Swapping residues in a nanobody against a Caerostris BTB protein

The target is a BTB domain-containing protein from Caerostris.

Target sequence: MKEDIWRRRGNCWTIGERFELDRQMGLLTDVVFVVGKDGSTSNFKAHKVILASGSPVFEKMFCGTPRDDTNLFRIPDVTSMGFKSVLDSLYDQEVSLSDLKNAFETYVAANKYEVARLMMQAELYVSREVTRDTALKILVIAAKLKMRNVIKRCTSVIEDNADYILASDNFITMPWKIVKRIMKMKLKASQMQVLYAAARWRNINGTC

Starting nanobody, numbered sequentially along its chain: EVQLVESGGGLVQAGGSLRLSCVASGINVRTRAMAWYRQPPGNERDWVATILGKRIIYADSVKGRFTVSRDNAKNTLYLQMNSLEPEDTATYYCWDYQSDIWGQGTLVTVSS

Predicted complex (target, then binder):
């Protein structure tokens, strides 16, 4: 049953909220994205003008290179959840981060499309999840993604809890690059604790 | 597939209160623009309220008396109706903007 056009013109709605309603209804949308890694994809309709106004990457995609009116883009290098968060942020909608996986996926997508506010939101979420029990695993991913504020947070937690962390099972599973980074930190542990932890790691991961 | 199921309708005296529920499946009520509509007997369907994110707007005829809320854990949209009047008698529907799916409705009768 067709809805009256007047429902889109609610007197109290902001321009941004009206564009979000139009996105959800598929009204005046002019682009479709097929998004997903590893063969699992989702389709997203959007308005080019909204995306280009909030992302220099989308601006170049839509305005920088003339195309044969292509309105379909395949995005295989980010997850559907991360891409949805980018679209929601560009439409000024609330982005809810539910766990670390969501936050990292969101950061990857936000970084790709240069959506700085969303990158900062994801970094803040990850930083709040850093504890003495999570710091090592978070540091591995944060270093790969170059999340500077998260790296600083992890470094502080590792330095302050070095005796606990160096003795942990998580430490011996760390890649060499992370172990090397940790050994350059100002660790609150005795020299013997540090040497013993290095020996433990080498015994498990080295060539004997 | 999207399904919306309204409940909580019934007979109530003027001045009374009633809470309607709309249980959704196939969508996430947290992120969807959704609406309440009502159809008085023998009349066209009238807009009651719309929710998008934290923003809720109401028709003038219900403003101050009706409140929309949601419970994301139960994936449910609510309509709290207070100070009911006989003119509020209608079948009440919830609606999802994106899918254009309606519930089957729940009848509210307000007696004088």
């Amino acid at each position: 049953m067709k809805e009256d056009i007047w429902r889109r013109r609610g007197n109290c709605w902001t321009i941004g909220e009206r564009f979000e309603l139009d996105r959800q209804m598929g009204l005046l949308t002019d682009v479709v994205f097929v998004v997903g890694k590893d063969g699992s994809t989702s389709n997203f309709k959007a308005h080019k003008v909204i995306l280009a106004s909030g992302s220099p990457v989308f601006e170049k995609m839509f305005c920088g290179t003339p195309r044969d009116d292509t309105n379909l883009f395949r995005i295989p290098d980010v997850t559907s959840m991360g891409f949805k968060s980018v679209l929601d942020s560009l439409y000024d909608q609330e982005v809810s981060l539910s766990d670390l996986k969501n936050a990292f996926e969101t950061y990857v997508a936000a970084n790709k499309y240069e959506v700085a506010r969303l990158m900062m939101q994801a970094e803040l979420y990850v930083s709040r999840e850093v504890t003495r029990d999570t710091a090592l695993k978070i540091l591995v991913i944060a270093a790969k993604l170059k999340m500077r504020n998260v790296i600083k947070r992890c470094t502080s937690v590792i330095e302050d809890n070095a005796d606990y962390i160096l003795a942990s099972d998580n430490f011996i599973t760390m890649p060499w690059k992370i172990v090397k980074r940790i050994m350059k930190m100002k660790l609150k542990a005795s020299q013997m604790q540090v040497l013993y932890a290095a020996a433990r790691w080498r015994n498990i991961n080295g060539t004997c | 597939e999207v399904q919306l199921v309204e409940s909580g309708g019934g007979l109530v005296q003027a001045g009374g209160s009633l809470r309607l529920s709309c249980v959704a499946s196939g969508i996430n009520v947290r992120t969807r623009a959704m609406a309440w509509y009502r159809q008085p007997p023998g009349n066209e369907r009238d807009w009651v309220a719309t929710i998008l994110g934290k923003r809720i707007i109401y028709a003038d005829s219900v403003k101050g008396r009706f409140t929309v809320s949601r419970d994301n854990a139960k994936n449910t949209l609510y309509l709290q109706m207070n100070s009911l009047e006989p003119e509020d008698t209608a079948t009440y529907y919830c609606w999802d903007y994106q899918s254009d799916i309606w519930g089957q409705g729940t009848l509210v009768t307000v007696s004088s």

All structures and binding outcomes here are computer predictions, not laboratory measurements.

Trial 1. The binder's Ala33, in CDR1, makes a backbone hydrogen bond to the target's Gln24. How does Ala33→Asn compare with the reference, the best design so far and for now the starting one? Prediction: Computed binding goes down sharply, and no reliable binding pose emerges. There may be little room for a larger side chain so close to Gln24.

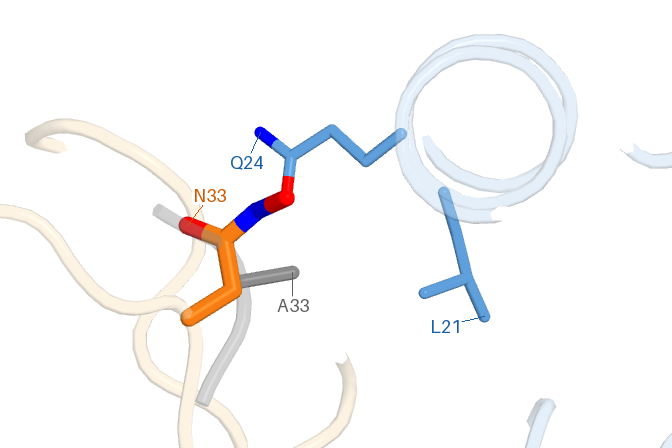
Ala33→Asn near Leu21 and Gln24, with the old side chain gray, the new one orange and target residues blue. Each close-up shows one of several predicted models, with close polar atoms joined by dashes; the text goes by what most predictions agree on, which may be fewer bonds.

Trial 2. Leu52, in CDR2, rests against the target's Trp13, Glu17, Glu20 and Leu21. What does Leu52→Pro do? Prediction: It is strongly disfavored by the calculation, which finds no convincing complex. Proline probably cannot fill leucine's space, and it may also distort the backbone.

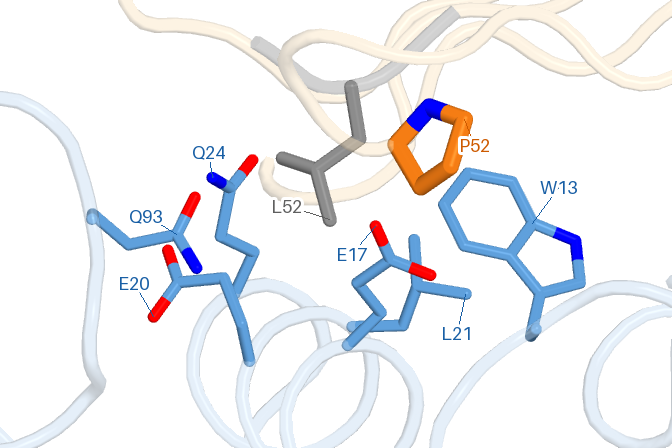
Leu52→Pro laid onto the earlier pose, near the target's Trp13, Glu17, Glu20 and Leu21.

Trial 3. Gln98, in CDR3, lies against the target's Gln24. How does Gln98→Leu fare? Prediction: The loss is large, and the binder's placement becomes uncertain. A polar amide may suit the neighboring glutamine better than a branched hydrocarbon does.

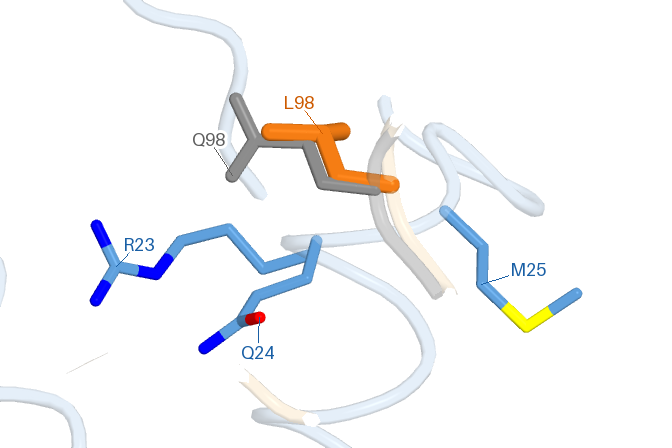
Gln98→Leu laid onto the earlier pose, beside the target's Arg23, Gln24 and Met25.

Trial 4. Arg32, in CDR1, only grazes the target's Gln24. What follows from Arg32→Ile? Prediction: The ranking is essentially unchanged, and the swap is not kept. Isoleucine makes the same marginal contact, while the binder's Arg30 loses its salt bridge to the target's Glu94 at no evident net cost.

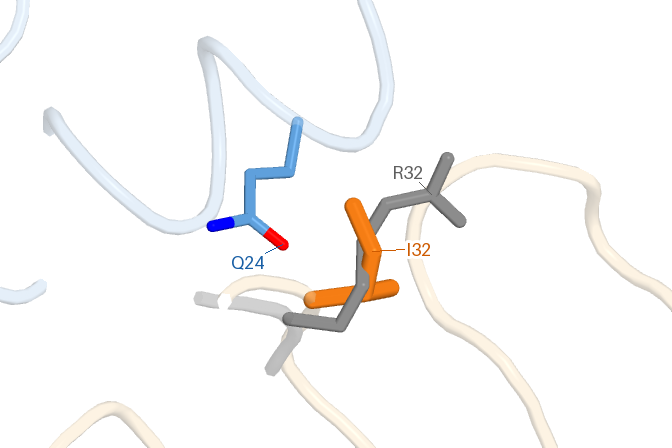
Arg32→Ile beside the target's Gln24.

Trial 5. Asp100, in CDR3, has no lasting contact with the target. Does Asp100→Leu matter? Prediction: Computed binding holds level, so the reference stays. Leucine finds no steady partner either. Elsewhere, the binder's Trp102 meets the target's Met1, and its Leu52 loses touch with the target's Leu21. Removing the negative charge is apparently not enough to help.

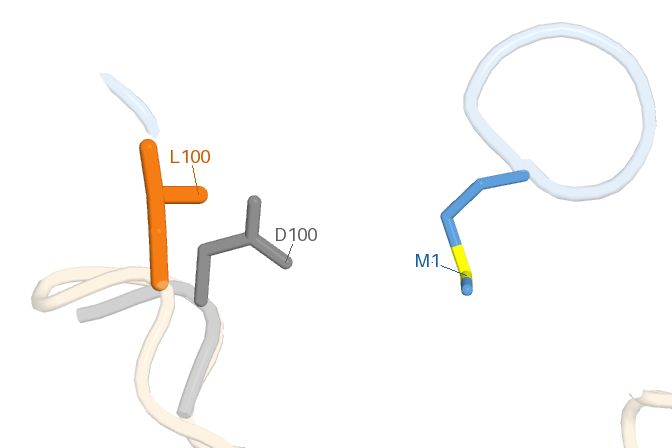
Asp100→Leu, shown with the target's Met1.

Trial 6. Gly53, in CDR2, makes no consistent target contact. What happens with Gly53→Arg? Prediction: The swap is favored by the calculation and enters the reference. Arginine forms a salt bridge with the target's Asp88, packs against and hydrogen-bonds to Gln93, and bonds to the backbone of Glu94. These links likely outweigh both the nearby positive charges of the target's Arg23 and Lys84 and a lost contact between the binder's Leu52 and the target's Glu17.

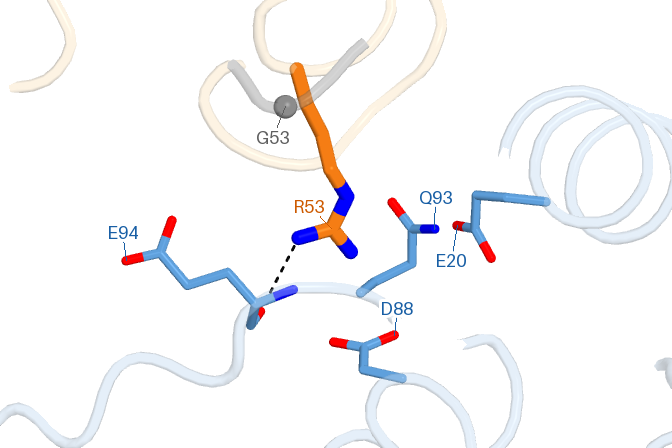
Gly53→Arg among the target's Glu20, Asp88, Gln93 and Glu94.

Trial 7. Ile57, in CDR2, leans on the target's Trp13. Where does Ile57→Val rank? Prediction: It ranks about even with the reference and is set aside. Valine touches Trp13 and Cys12, while the binder's Tyr37 and Trp95 pick up the target's Asp4 and Met1, respectively. The slightly smaller hydrophobic side chain seems to do much the same job.

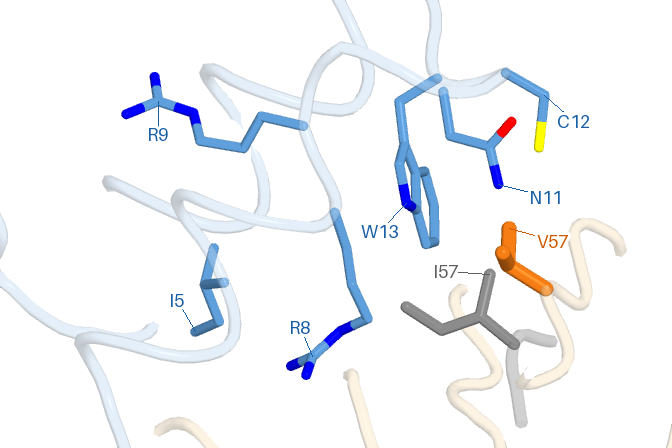
Ile57→Val near the target's Ile5, Arg8, Cys12 and Trp13.

Trial 8. In the current reference, the binder's Asp100 just brushes the target's Lys2. What comes of Asp100→Lys? Prediction: Computed binding goes up, and Lys100 is carried forward. It hydrogen-bonds to the backbone of the target's Met25, and the binder's Trp47 gains contact with the target's Asp4. Since leucine made no difference here, the benefit probably comes from lysine's long reach and terminal amine.

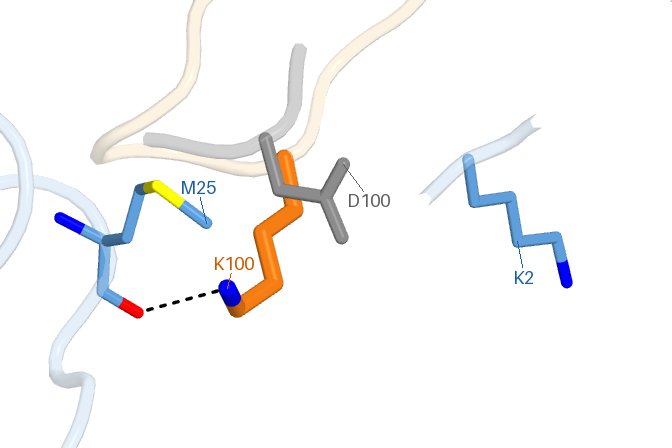
Asp100→Lys with the target's Lys2 and Met25.

Trial 9. The binder's Leu52 now sits against the target's Trp13, Glu20 and Leu21. What is the effect of Leu52→Tyr? Prediction: The variant ranks far lower, with no dependable pose. Taken with the proline result, this suggests a site fitted to leucine's size and shape, where an aromatic ring is too bulky.

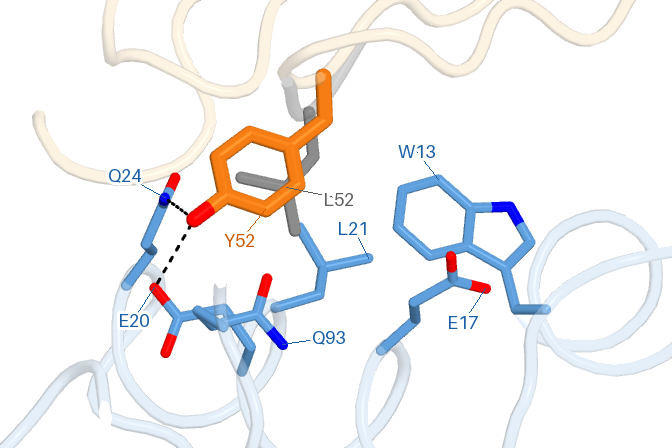
Leu52→Tyr among the target's Trp13, Glu17, Glu20 and Leu21.

Trial 10. Lys54, in CDR2, makes only glancing contact with the target's Glu94. How does Lys54→Leu turn out? Prediction: Computed binding drops steeply, and the complex is no longer modelled with confidence. So faint a contact does not explain the drop, though lysine may contribute longer-range attraction or help shape the loop.

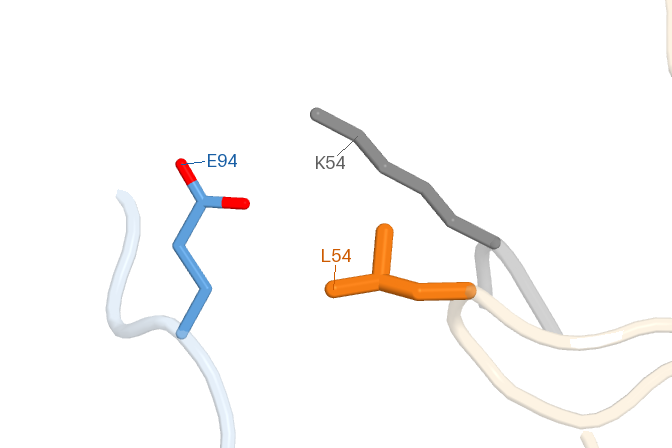
Lys54→Leu laid onto the earlier pose, near the target's Glu94.

Trial 11. Thr31, in CDR1, hydrogen-bonds through the backbone to the target's Gln24. What does Thr31→Trp bring? Prediction: There is neither a clear gain nor a clear loss, so threonine stays. Tryptophan keeps the bond and adds packing against the target's Lys84 and Ser96. The ring evidently fits, but these polar neighbors may offer it little reward.

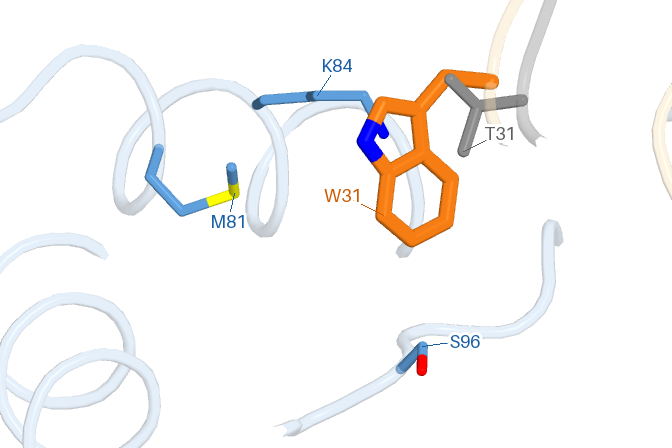
Thr31→Trp near the target's Met81, Lys84 and Ser96.

Trial 12. The binder's Ile57 now touches the target's Arg8 and Trp13. How does Ile57→Glu compare? Prediction: It ranks higher and becomes the reference. Glutamate packs against Ile5, Arg8 and Trp13 and hydrogen-bonds to Trp13. The binder's Asp46 also gains a salt bridge to the target's Lys2, while its Trp47 and Thr50 reach the target's Glu3 and Ile5. Glutamate seems to combine a stem that packs with a polar tip suited to the tryptophan and the positive arginine.

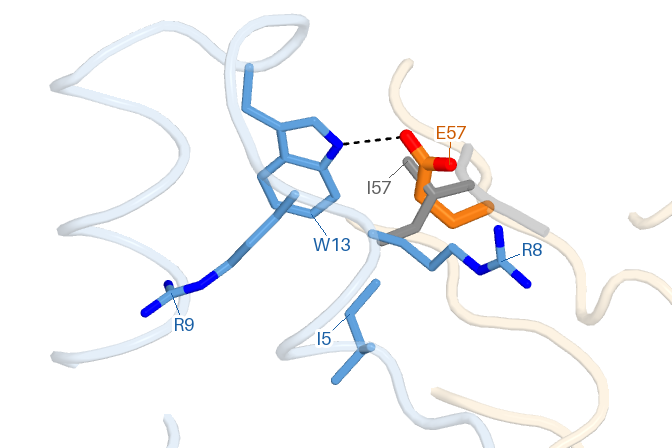
Ile57→Glu with the target's Ile5, Arg8, Arg9 and Trp13.

Trial 13. The binder's Glu57 contacts the target's Ile5, Arg8 and Trp13. What does Glu57→Ser change? Prediction: The calculation disfavors it. Serine makes only a hydrogen bond to the backbone of Arg8. The binder's Ala33 gains packing on the target's Gln24, but its Trp47 and Thr50 lose contacts with the target's Glu3, Asp4 and Ile5. Serine is probably too short to bridge this site.

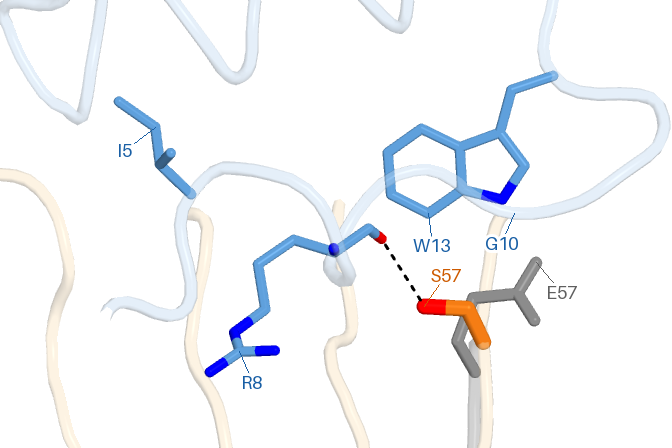
Glu57→Ser near the target's Ile5, Arg8, Gly10 and Trp13.

Trial 14. The binder's Lys100 bonds to the backbone of the target's Met25. What is the result of Lys100→Leu? Prediction: Computed binding goes down, and lysine stays. Leucine again has no steady contact, which supports the idea that the amine's hydrogen bond is what counts.

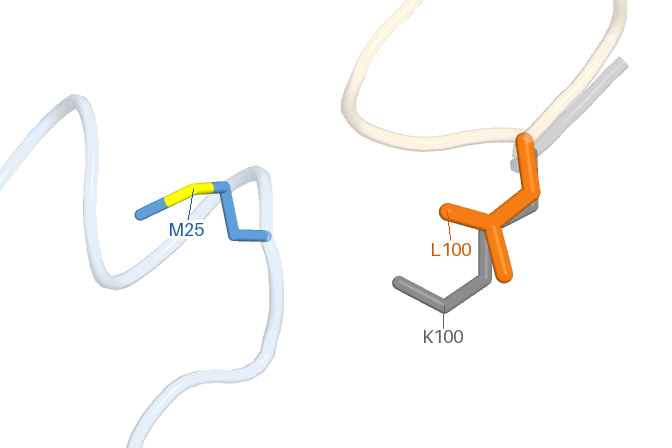
Lys100→Leu beside the target's Met25.

Trial 15. The binder's Glu57 packs against the target's Ile5, Arg8 and Trp13, with a hydrogen bond to the last. How does Glu57→Tyr fare? Prediction: The loss is large. The pose shifts, and tyrosine retains only Arg8. The binder's Asp46 loses its salt bridge to the target's Lys2, and its Trp47 and Asp60 part from the target's Glu3. The ring likely cannot fit where glutamate, isoleucine and valine could.

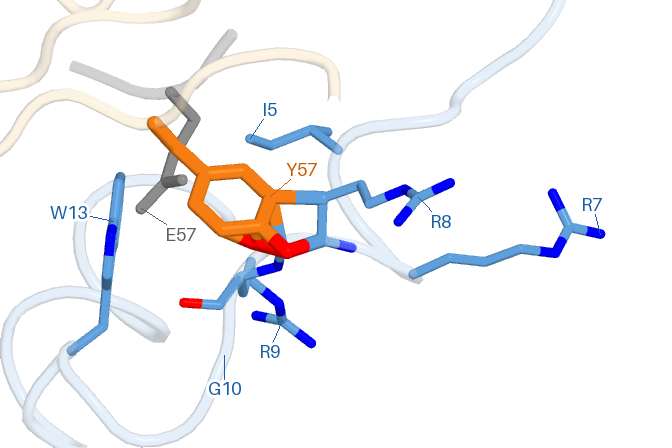
Glu57→Tyr among the target's Ile5, Arg7, Arg8 and Trp13.

Trial 16. The binder's Arg32 still scarcely meets the target's Gln24. What about Arg32→Lys? Prediction: It ranks lower and is dropped. Lysine keeps both the charge and the faint contact, and isoleucine was tolerated earlier, so the contacts leave this result unexplained.

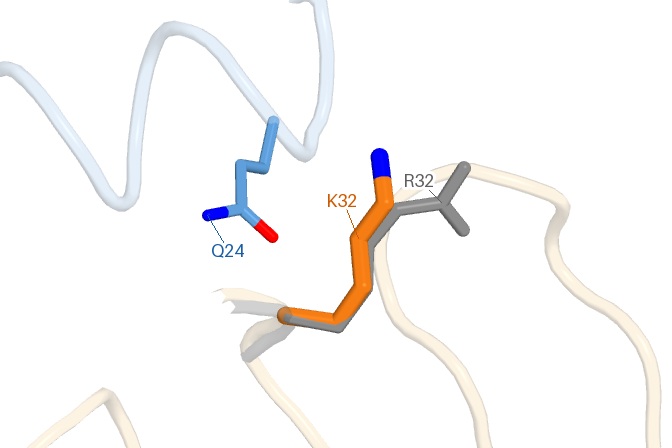
Arg32→Lys beside the target's Gln24.

Trial 17. The binder's Thr31 now hydrogen-bonds to the target's Lys84, in addition to its backbone bond with Gln24. What does Thr31→Gln do? Prediction: It brings a loss. Both bonds survive, and the binder's Arg30 even adds one to the target's Ser96. The contacts give no reason for the decline, and size alone is unlikely, since tryptophan was accepted.

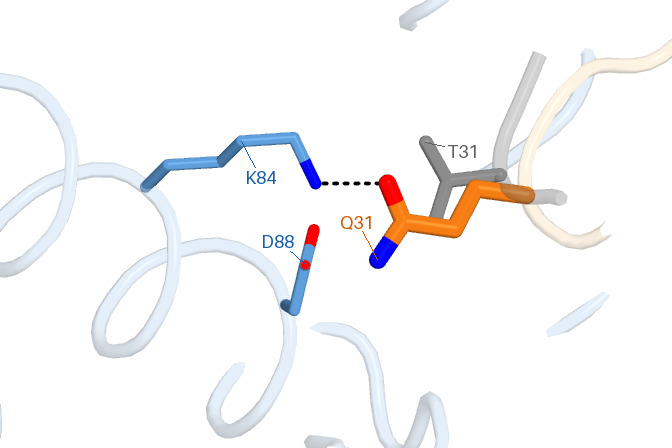
Thr31→Gln near the target's Lys84 and Asp88.

Trial 18. Tyr97, in CDR3, nestles against the target's Ile5, Leu21 and Met25. What follows from Tyr97→Phe? Prediction: The swap is disfavored, and the reference stands. Phenylalanine keeps only Met25. The binder's Trp47 also loses the target's Glu3 and Asp4, and its Glu57 loses Arg8. The hydroxyl may help seat the ring, although no hydrogen bond is seen for it.

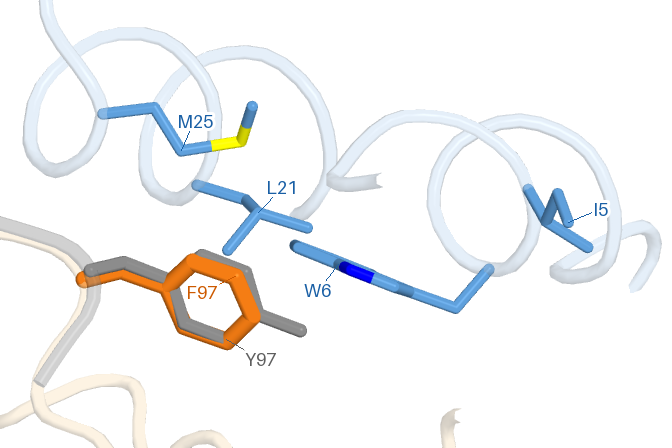
Tyr97→Phe with the target's Ile5, Trp6, Leu21 and Met25.

The best design carries Gly53→Arg, Ile57→Glu and Asp100→Lys. It ranks far above the start in computed binding, and its interface is predicted with confidence.

Final sequence: EVQLVESGGGLVQAGGSLRLSCVASGINVRTRAMAWYRQPPGNERDWVATILRKRIEYADSVKGRFTVSRDNAKNTLYLQMNSLEPEDTATYYCWDYQSKIWGQGTLVTVSS

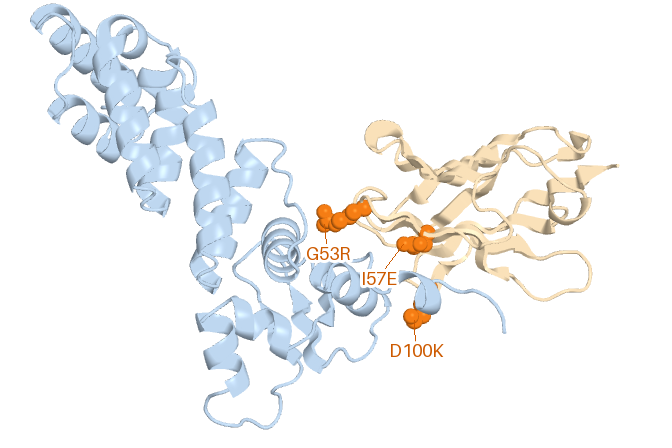
The final complex, with the target pale blue, the binder pale orange and the side chains that differ from the start as orange spheres.

What does this target want from a binder? The predictions favor leucine at binder position 52 and tyrosine at 97 to cover the target's hydrophobic Trp13, Leu21, Met25 and Ile5. Around the target's Gln24, they favor a small Ala33 and a polar Gln98, with Thr31 supplying a backbone bond.

The predicted gains come from long, charged side chains that reach specific partners: Arg53 to the target's Asp88, Gln93 and Glu94, Glu57 to Arg8 and Trp13, and Lys100 to the Met25 backbone. In the final model, the binder's Arg55 also pairs with the target's Glu17, and framework residues Glu44, Asp46, Trp47 and Asp60 hold the target's N-terminal stretch, though none of these was swapped.

The calculations argue against proline at 52, tyrosine at 52 or 57, serine at 57, asparagine at 33, phenylalanine at 97, and leucine in place of Lys54, Gln98 or Lys100. They also disfavor the mild-looking Thr31→Gln and Arg32→Lys, a reminder that keeping or adding contacts does not ensure better predicted binding.